Side-chain substitutions in a minibinder against a DUF3298 domain-containing protein

The site on this DUF3298 domain-containing protein from Flavobacteriaceae mixes aromatic and aliphatic side chains with hydroxyls, amides and charges, spread over strands, loops and helices. A binder must cover the nonpolar surface without stranding the polar groups that it takes out of water.

Target sequence: MEQIKILFFLLTSFFAFEEGHIAADKTTVTVYPDKQKIEIVQEGLFTVIQSEKDSTTVLEQWDQIVHWKKKKTSWAKDLDSFTIKNFDLTDAQNTIRPQITLKYKNKEDLRALGIWYDSEKKQYSITYIPEQNIKTEEGKLDGNYWYFDSDGPFSFTMEPFLQMHENYQKSKIPLNELLAK

The starting design is a 66-residue minibinder with two helices: SIDEYFSKHLKNYLKSARKKISELKNSLKDGGKAEKKLKDYLERVKFDLKLIGKKFIIFFYFYEPN

Here is the predicted structure of the unmutated complex.
Amino acid sequence: MEQIKILFFLLTSFFAFEEGHIAADKTTVTVYPDKQKIEIVQEGLFTVIQSEKDSTTVLEQWDQIVHWKKKKTSWAKDLDSFTIKNFDLTDAQNTIRPQITLKYKNKEDLRALGIWYDSEKKQYSITYIPEQNIKTEEGKLDGNYWYFDSDGPFSFTMEPFLQMHENYQKSKIPLNELLAK
Amino acid sequence: SIDEYFSKHLKNYLKSARKKISELKNSLKDGGKAEKKLKDYLERVKFDLKLIGKKFIIFFYFYEPN
């Protein structure tokens, strides 16, 4: 079983599913160091459907995520170090826009999301992966890392699916279309 | 191709990582906090290689046919 759940762009990766099927075109991560809080907003939820079983699986996963409190849906084990984990929909009327909120105790807890802190330089950093197509106002790319100063909130946006293979692009369906059927 | 792109990124990553490791190893001659810095950086390199590997698997799943 591949453990790819901590790569941010899969909504299902935040929960304890065996195989996550719900991805997002765009993921924005904002870190508030003074509040020890992280907000993760996802836009353009989609899946790839290659069989009718895939549709059923996606709809079941969505139901478990949306009603996670009532259903007592487990968060991913990789998130165990976070003291508070919350999911809400922050849609603007006609868009599905998940927001995940995480609270942490120590800067080392951020490593579960690939965010590292250097106390000597007083900088946060994330690994540069070109396919993630990161955009950020506060971050500066240097070598293998995007660097962020530690004074205030900082954010970065990832768009890792800008170039999908045609076979998967043809089978890609927005989640809102799947839900409307 | 995606294989060529991934291979180039990995090579660039390792080139920079080796340079940083060499710098930190040279700092061991001065003692002090250098050993902790080297250990922390090696742990990050291990994490980064795992992340790059996982990204390649997801990239292959979404960018290449099965």

All structures and all changes in binding described here come from prediction, not measurement. Each mutant is made from the reference, the best design so far, and compared with it. Substitutions are always in the binder.

1. R44Y/P65N alters the starting design in helix 2 and the terminal loop. R44 lies against target W116 and Y145 and hydrogen-bonds to the side chain and backbone of target S125, while P65 rests on target H165. The mutant ranks far worse and cannot be placed reliably on the target. Tyrosine probably cannot reproduce arginine's flexible reach and hydrogen bonding, although the substitutions are not separated here.

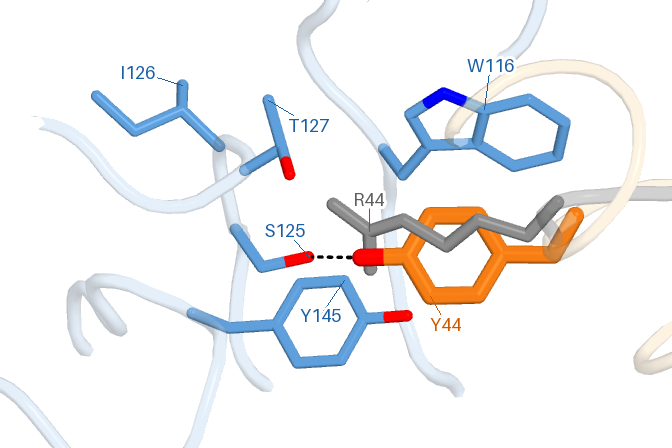
R44Y beside target W116, S125 and Y145, with the old side chain gray, the new one orange and target residues blue. Dashes in these pictures mark polar contacts in a single prediction; the discussion ignores those that don't recur across predictions.

2. R44S/F62L shortens the same arginine and replaces F62, which contacts target V48, F161 and M164 and pairs its backbone with that of target H165. Binding is predicted to be greatly impaired. No dependable model of the complex emerges. Serine is plausibly too short to stand in for arginine, and loss of the aromatic ring may add to the cost.

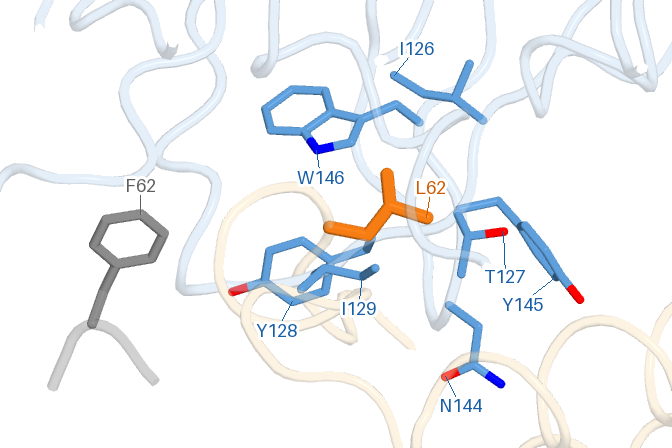
F62L, with the mutant laid onto the earlier design's pose and target Y128, I129 and Y145 among the residues drawn.

3. K54W/P65Y introduces aromatic rings at K54, which grazes target L7, and at P65, next to target H165. The mutant ranks about level with the reference and is not retained. The binder shifts: W54 only brushes target I4, and Y65 finds no lasting partner. Binder K55 gains contact with target E131 while F62 loses its backbone hydrogen bond, changes that may offset each other.

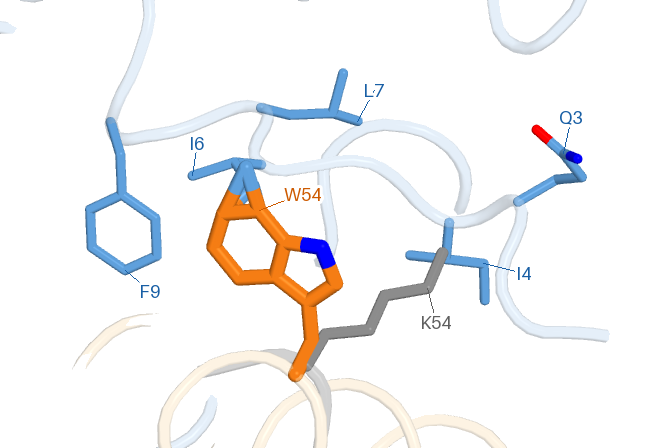
K54W with target I4, I6 and L7.

4. P65F replaces only the proline that rests on target H165. The substitution is predicted to be tolerated, without gain, and the reference stands. F65 makes no persistent contact, binder R44 settles against target S125, and binder F62 leaves target F161. The proline's contact therefore seems dispensable, which points to R44Y as the likelier cause in mutant 1.

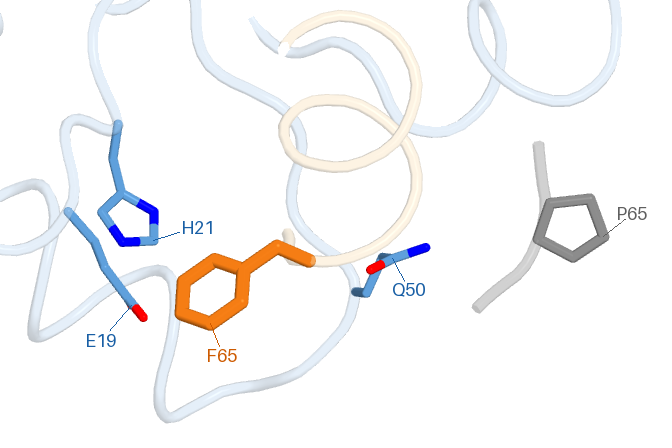
P65F with target E19, H21 and Q50, the old binder laid onto the new pose.

5. N12D/R44L changes a helix 1 asparagine that lightly touches target N144, along with the arginine at target W116, S125 and Y145. This mutant is expected to be a much weaker binder. Its position on the target is uncertain. Leucine offers nonpolar surface but no side-chain hydrogen bond to S125, a likely liability, though the new charge at position 12 could also contribute.

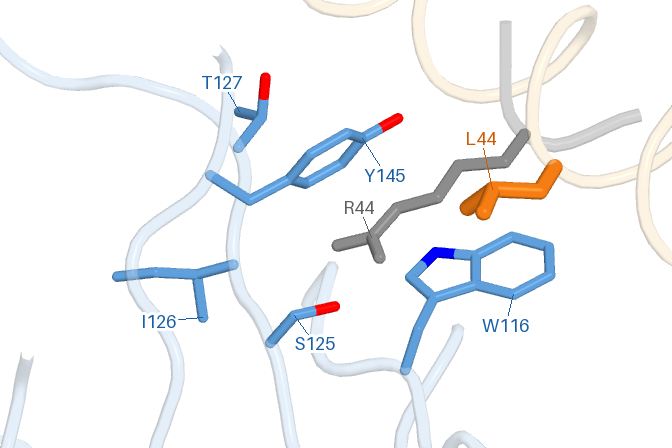
R44L with target W116, S125 and Y145.

6. Y5K/I57L replaces Y5, which lies on target P130 and E131, and I57, which has no regular partner on the target. The mutant ranks better and becomes the reference. Neither new side chain engages the target consistently. The binder shifts, and its D48, F62 and Y63 lose packing against target Y145, F161 and Q163, respectively. These contacts do not explain the gain; lysine may suit the nearby acidic E131, or leucine may favor the helix.

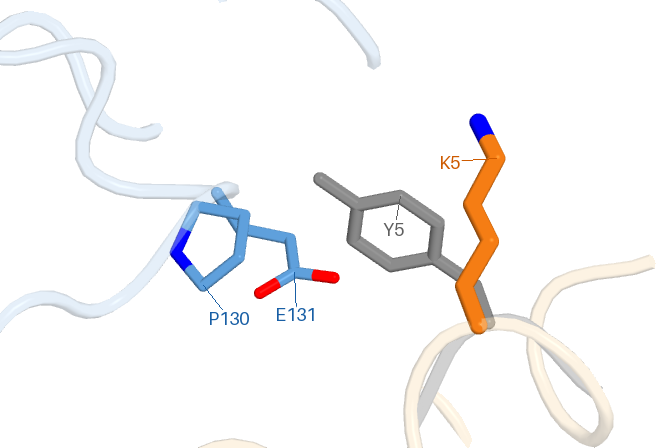
Y5K with target P130 and E131.

7. S16A removes a hydroxyl from a helix 1 residue in marginal contact with target N144. Predicted binding is essentially unchanged, so serine stays. A16 remains just within reach of N144, and binder F62 regains target F161. The hydroxyl appears to contribute little.

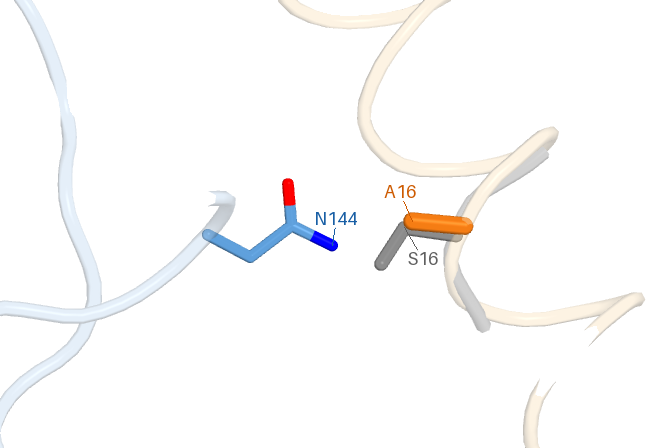
S16A with target N144.

8. R44K/F62I exchanges the arginine at target W116, S125 and Y145 for another cation and replaces F62, which in this reference lies against target Y168. The mutant is predicted to bind more weakly. In a shifted complex, K44 still contacts W116 and Y145 but makes no hydrogen bond to S125. I62 meets target F161 and M164 and pairs with the backbone of target H165. Since packing also increases elsewhere, the missing S125 bonds are a plausible cause, although K44 is not tested alone.

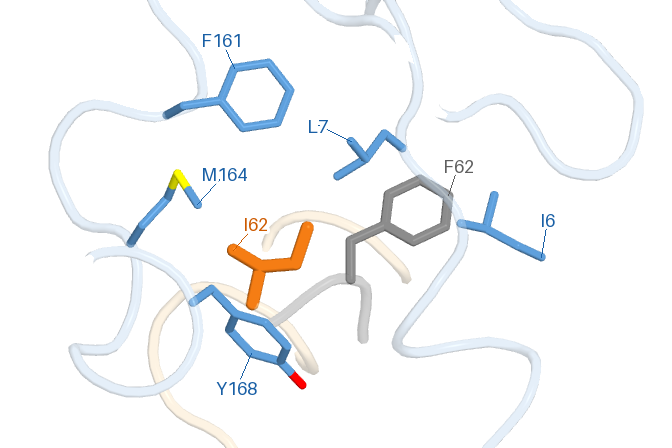
F62I with target F161, M164 and Y168, the old binder laid onto the new pose.

9. Y41I replaces a helix 2 tyrosine that only skims target Y145. The mutant ranks worse. I41 holds no steady contact, and the binder moves, bringing its Y63 onto target Q163. So small a lost contact hardly accounts for the result; the β-branched isoleucine may support the helix near R44 less well.

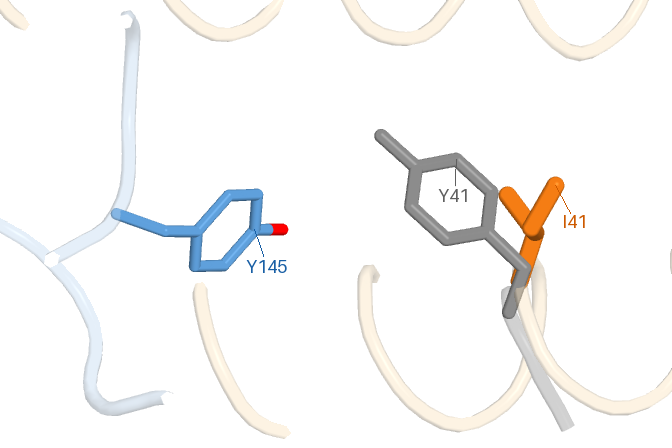
Y41I with target Y145.

10. D48N/L51N places amides on successive turns of helix 2. D48 hydrogen-bonds to target T127 and Y145, and L51 covers target I129. The pair is predicted to be severely damaging. N48 preserves the hydrogen bonds, but N51 leaves I129 and merely grazes target I6. As the binder shifts, its H9 also loses I129, while its S16 bonds to target N144. Uncovering the nonpolar I129 is the likely cost, though loss of the aspartate's charge may matter too.

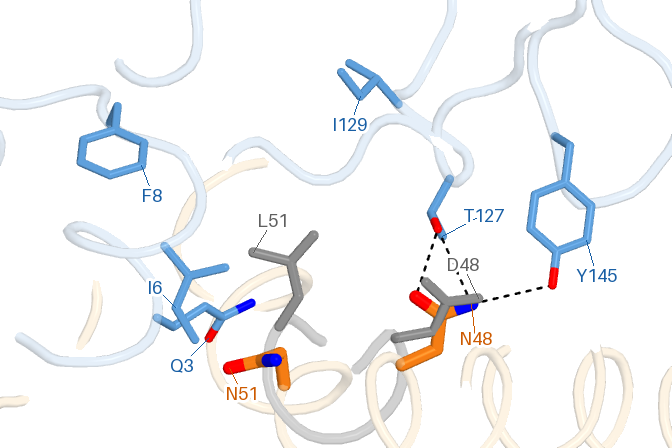
D48N/L51N with target T127, I129 and Y145.

11. F60K puts a charge in place of a helix 2 phenylalanine that has no sustained contact with the target. It is predicted to improve binding and joins Y5K/I57L in the reference. K60 is likewise unengaged, but binder Y63 now contacts target E131 and Q163. The benefit is presumably indirect, perhaps because lysine suits a water-facing position better than a nonpolar ring does.

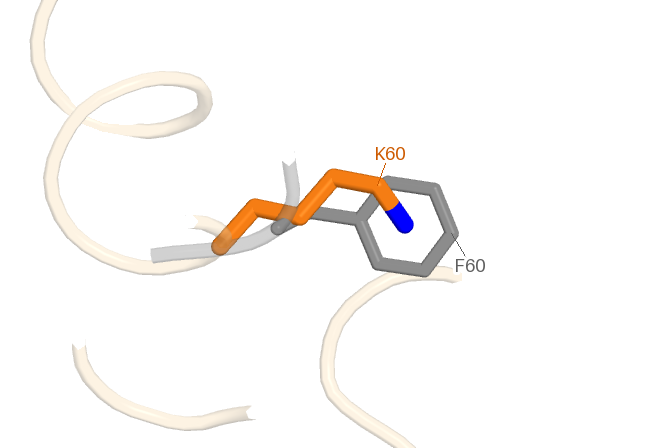
F60K, with no target residue near enough to be drawn.

12. Y13A/F47M removes an aromatic ring from each helix. Y13 rests on target N144 and forms a backbone hydrogen bond with it, while F47 lies over target G114 and W116. The mutant ranks far below the reference, and no reliable bound arrangement is found. A flat ring probably fits the surface beside glycine and tryptophan better than methionine does, but either substitution could be responsible.

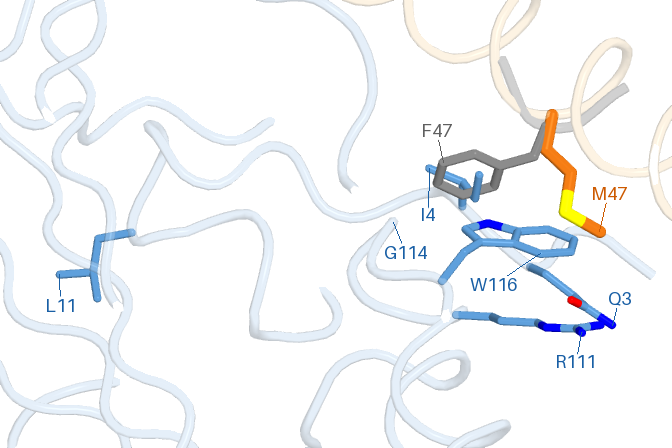
F47M with target R111, G114 and W116.

13. K55R keeps the charge of a residue lying against target F14 and I129. The exchange is predicted to be tolerated, with no advantage, and is not carried forward. R55 retains I129 and trades F14 for target L11, suggesting that either long cationic side chain can serve here.

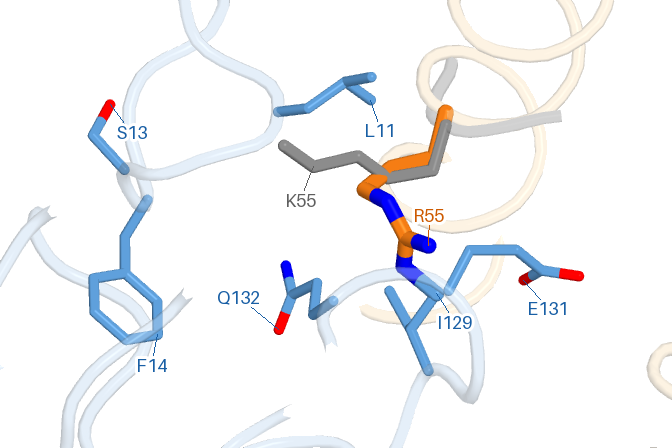
K55R with target L11, F14 and I129.

14. R44P changes only the arginine that contacts target W116 and Y145 and bonds to target S125. Much weaker binding is predicted, and the complex has no trustworthy geometry. Proline removes the arginine's interactions and probably also distorts helix 2. The result is consistent with the other mutants at this position, all of which rank below their references.

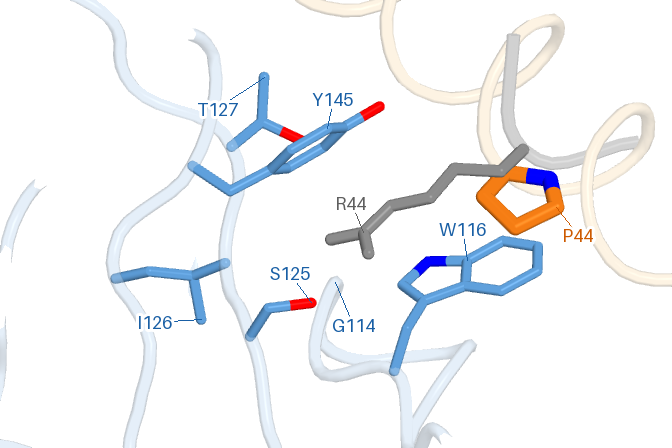
R44P with target W116, S125 and Y145, the mutant laid onto the earlier design's pose.

15. I52L/Y63E alters I52, in slight contact with target I129, and Y63, which touches target E131, Q163 and M164 and hydrogen-bonds to the backbone of target P160. The combination is predicted to impair binding. L52 behaves much like isoleucine, whereas E63 only brushes target H165 and Y168. The binder shifts and gains some contacts, but its H9 and K55 leave I129 and its F62 loses the backbone bond to H165. Y63E is the likelier cause, since glutamate lacks the ring and donor hydroxyl and may be repelled by E131.

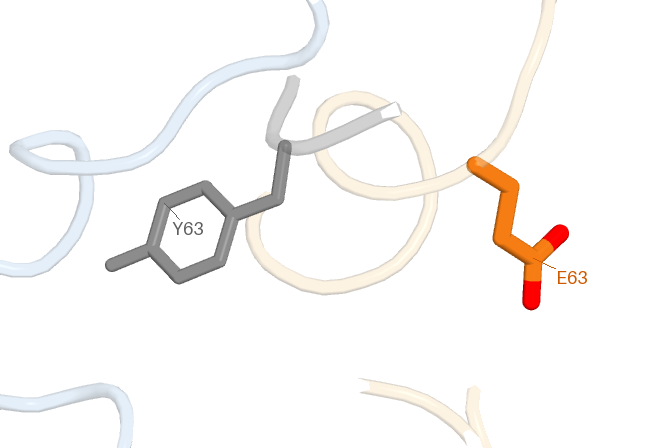
Y63E, with the old binder laid onto the new pose and no target residue near enough to be drawn.

16. H9L/F56Y replaces H9, which contacts target I129 and P130 and hydrogen-bonds to the backbone of target Y128, and F56, which has no stable target contact. The mutant is predicted to bind more tightly and becomes the reference. L9 keeps the packing without the hydrogen bond, and Y56 remains unengaged. Binder K5 and F6 now reach target E131 as Y63 leaves it, and F6 also meets I129. Leucine may better match this nonpolar patch, although a contribution from F56Y cannot be excluded.

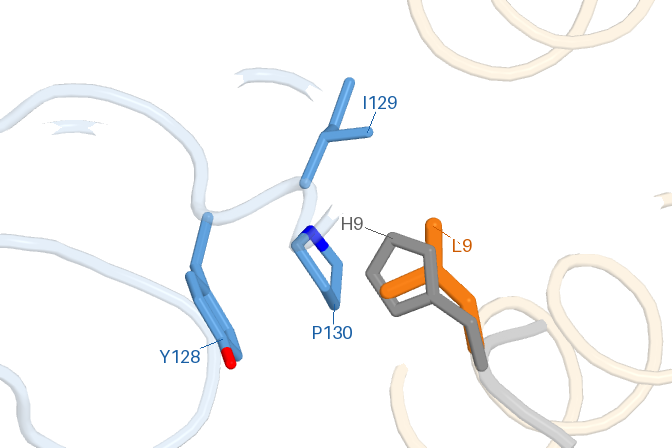
H9L with target Y128, I129 and P130.

The best design overall carries Y5K/H9L/F56Y/I57L/F60K and ranks far better than the start, with a confidently predicted interface: SIDEKFSKLLKNYLKSARKKISELKNSLKDGGKAEKKLKDYLERVKFDLKLIGKKYLIFKYFYEPN

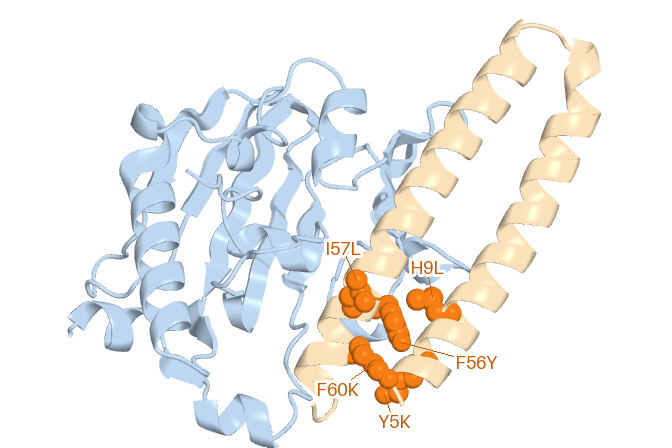
The final complex, with the target pale blue, the binder pale orange and side chains that differ from the start as orange spheres.

The predictions favor an interface centered on helix 2. At binder position 44 they favor arginine, which both packs against target W116 and Y145 and hydrogen-bonds to target S125. Paired substitutions suggest an aromatic ring at 47 over target G114 and W116, and an aliphatic side chain at 51 on target T127 and I129. Between them, binder D48 supplies hydrogen bonds to target T127 and Y145. Tyrosine is preferred to isoleucine at 41, and lysine or arginine serves at 55.

On helix 1, the favored design has nonpolar F6 and L9 at target I129, and Y13 at target N144 and Y145. Near the binder's C-terminus, F62 covers target F161 and M164, and Y63 bonds to the backbone of target P160. Modelled salt bridges link binder K33 and K37 to target E120 and binder E43 to target R111, though no mutant tests them.

Binder positions 16, 54 and 65 accept some variation, and lysine is favored over phenylalanine at the noncontacting position 60. The predictions argue against replacing R44, especially with a helix-breaking proline, and, less directly, against a small polar residue at 51, an acid at 63, or removing the rings at 13 and 47 together.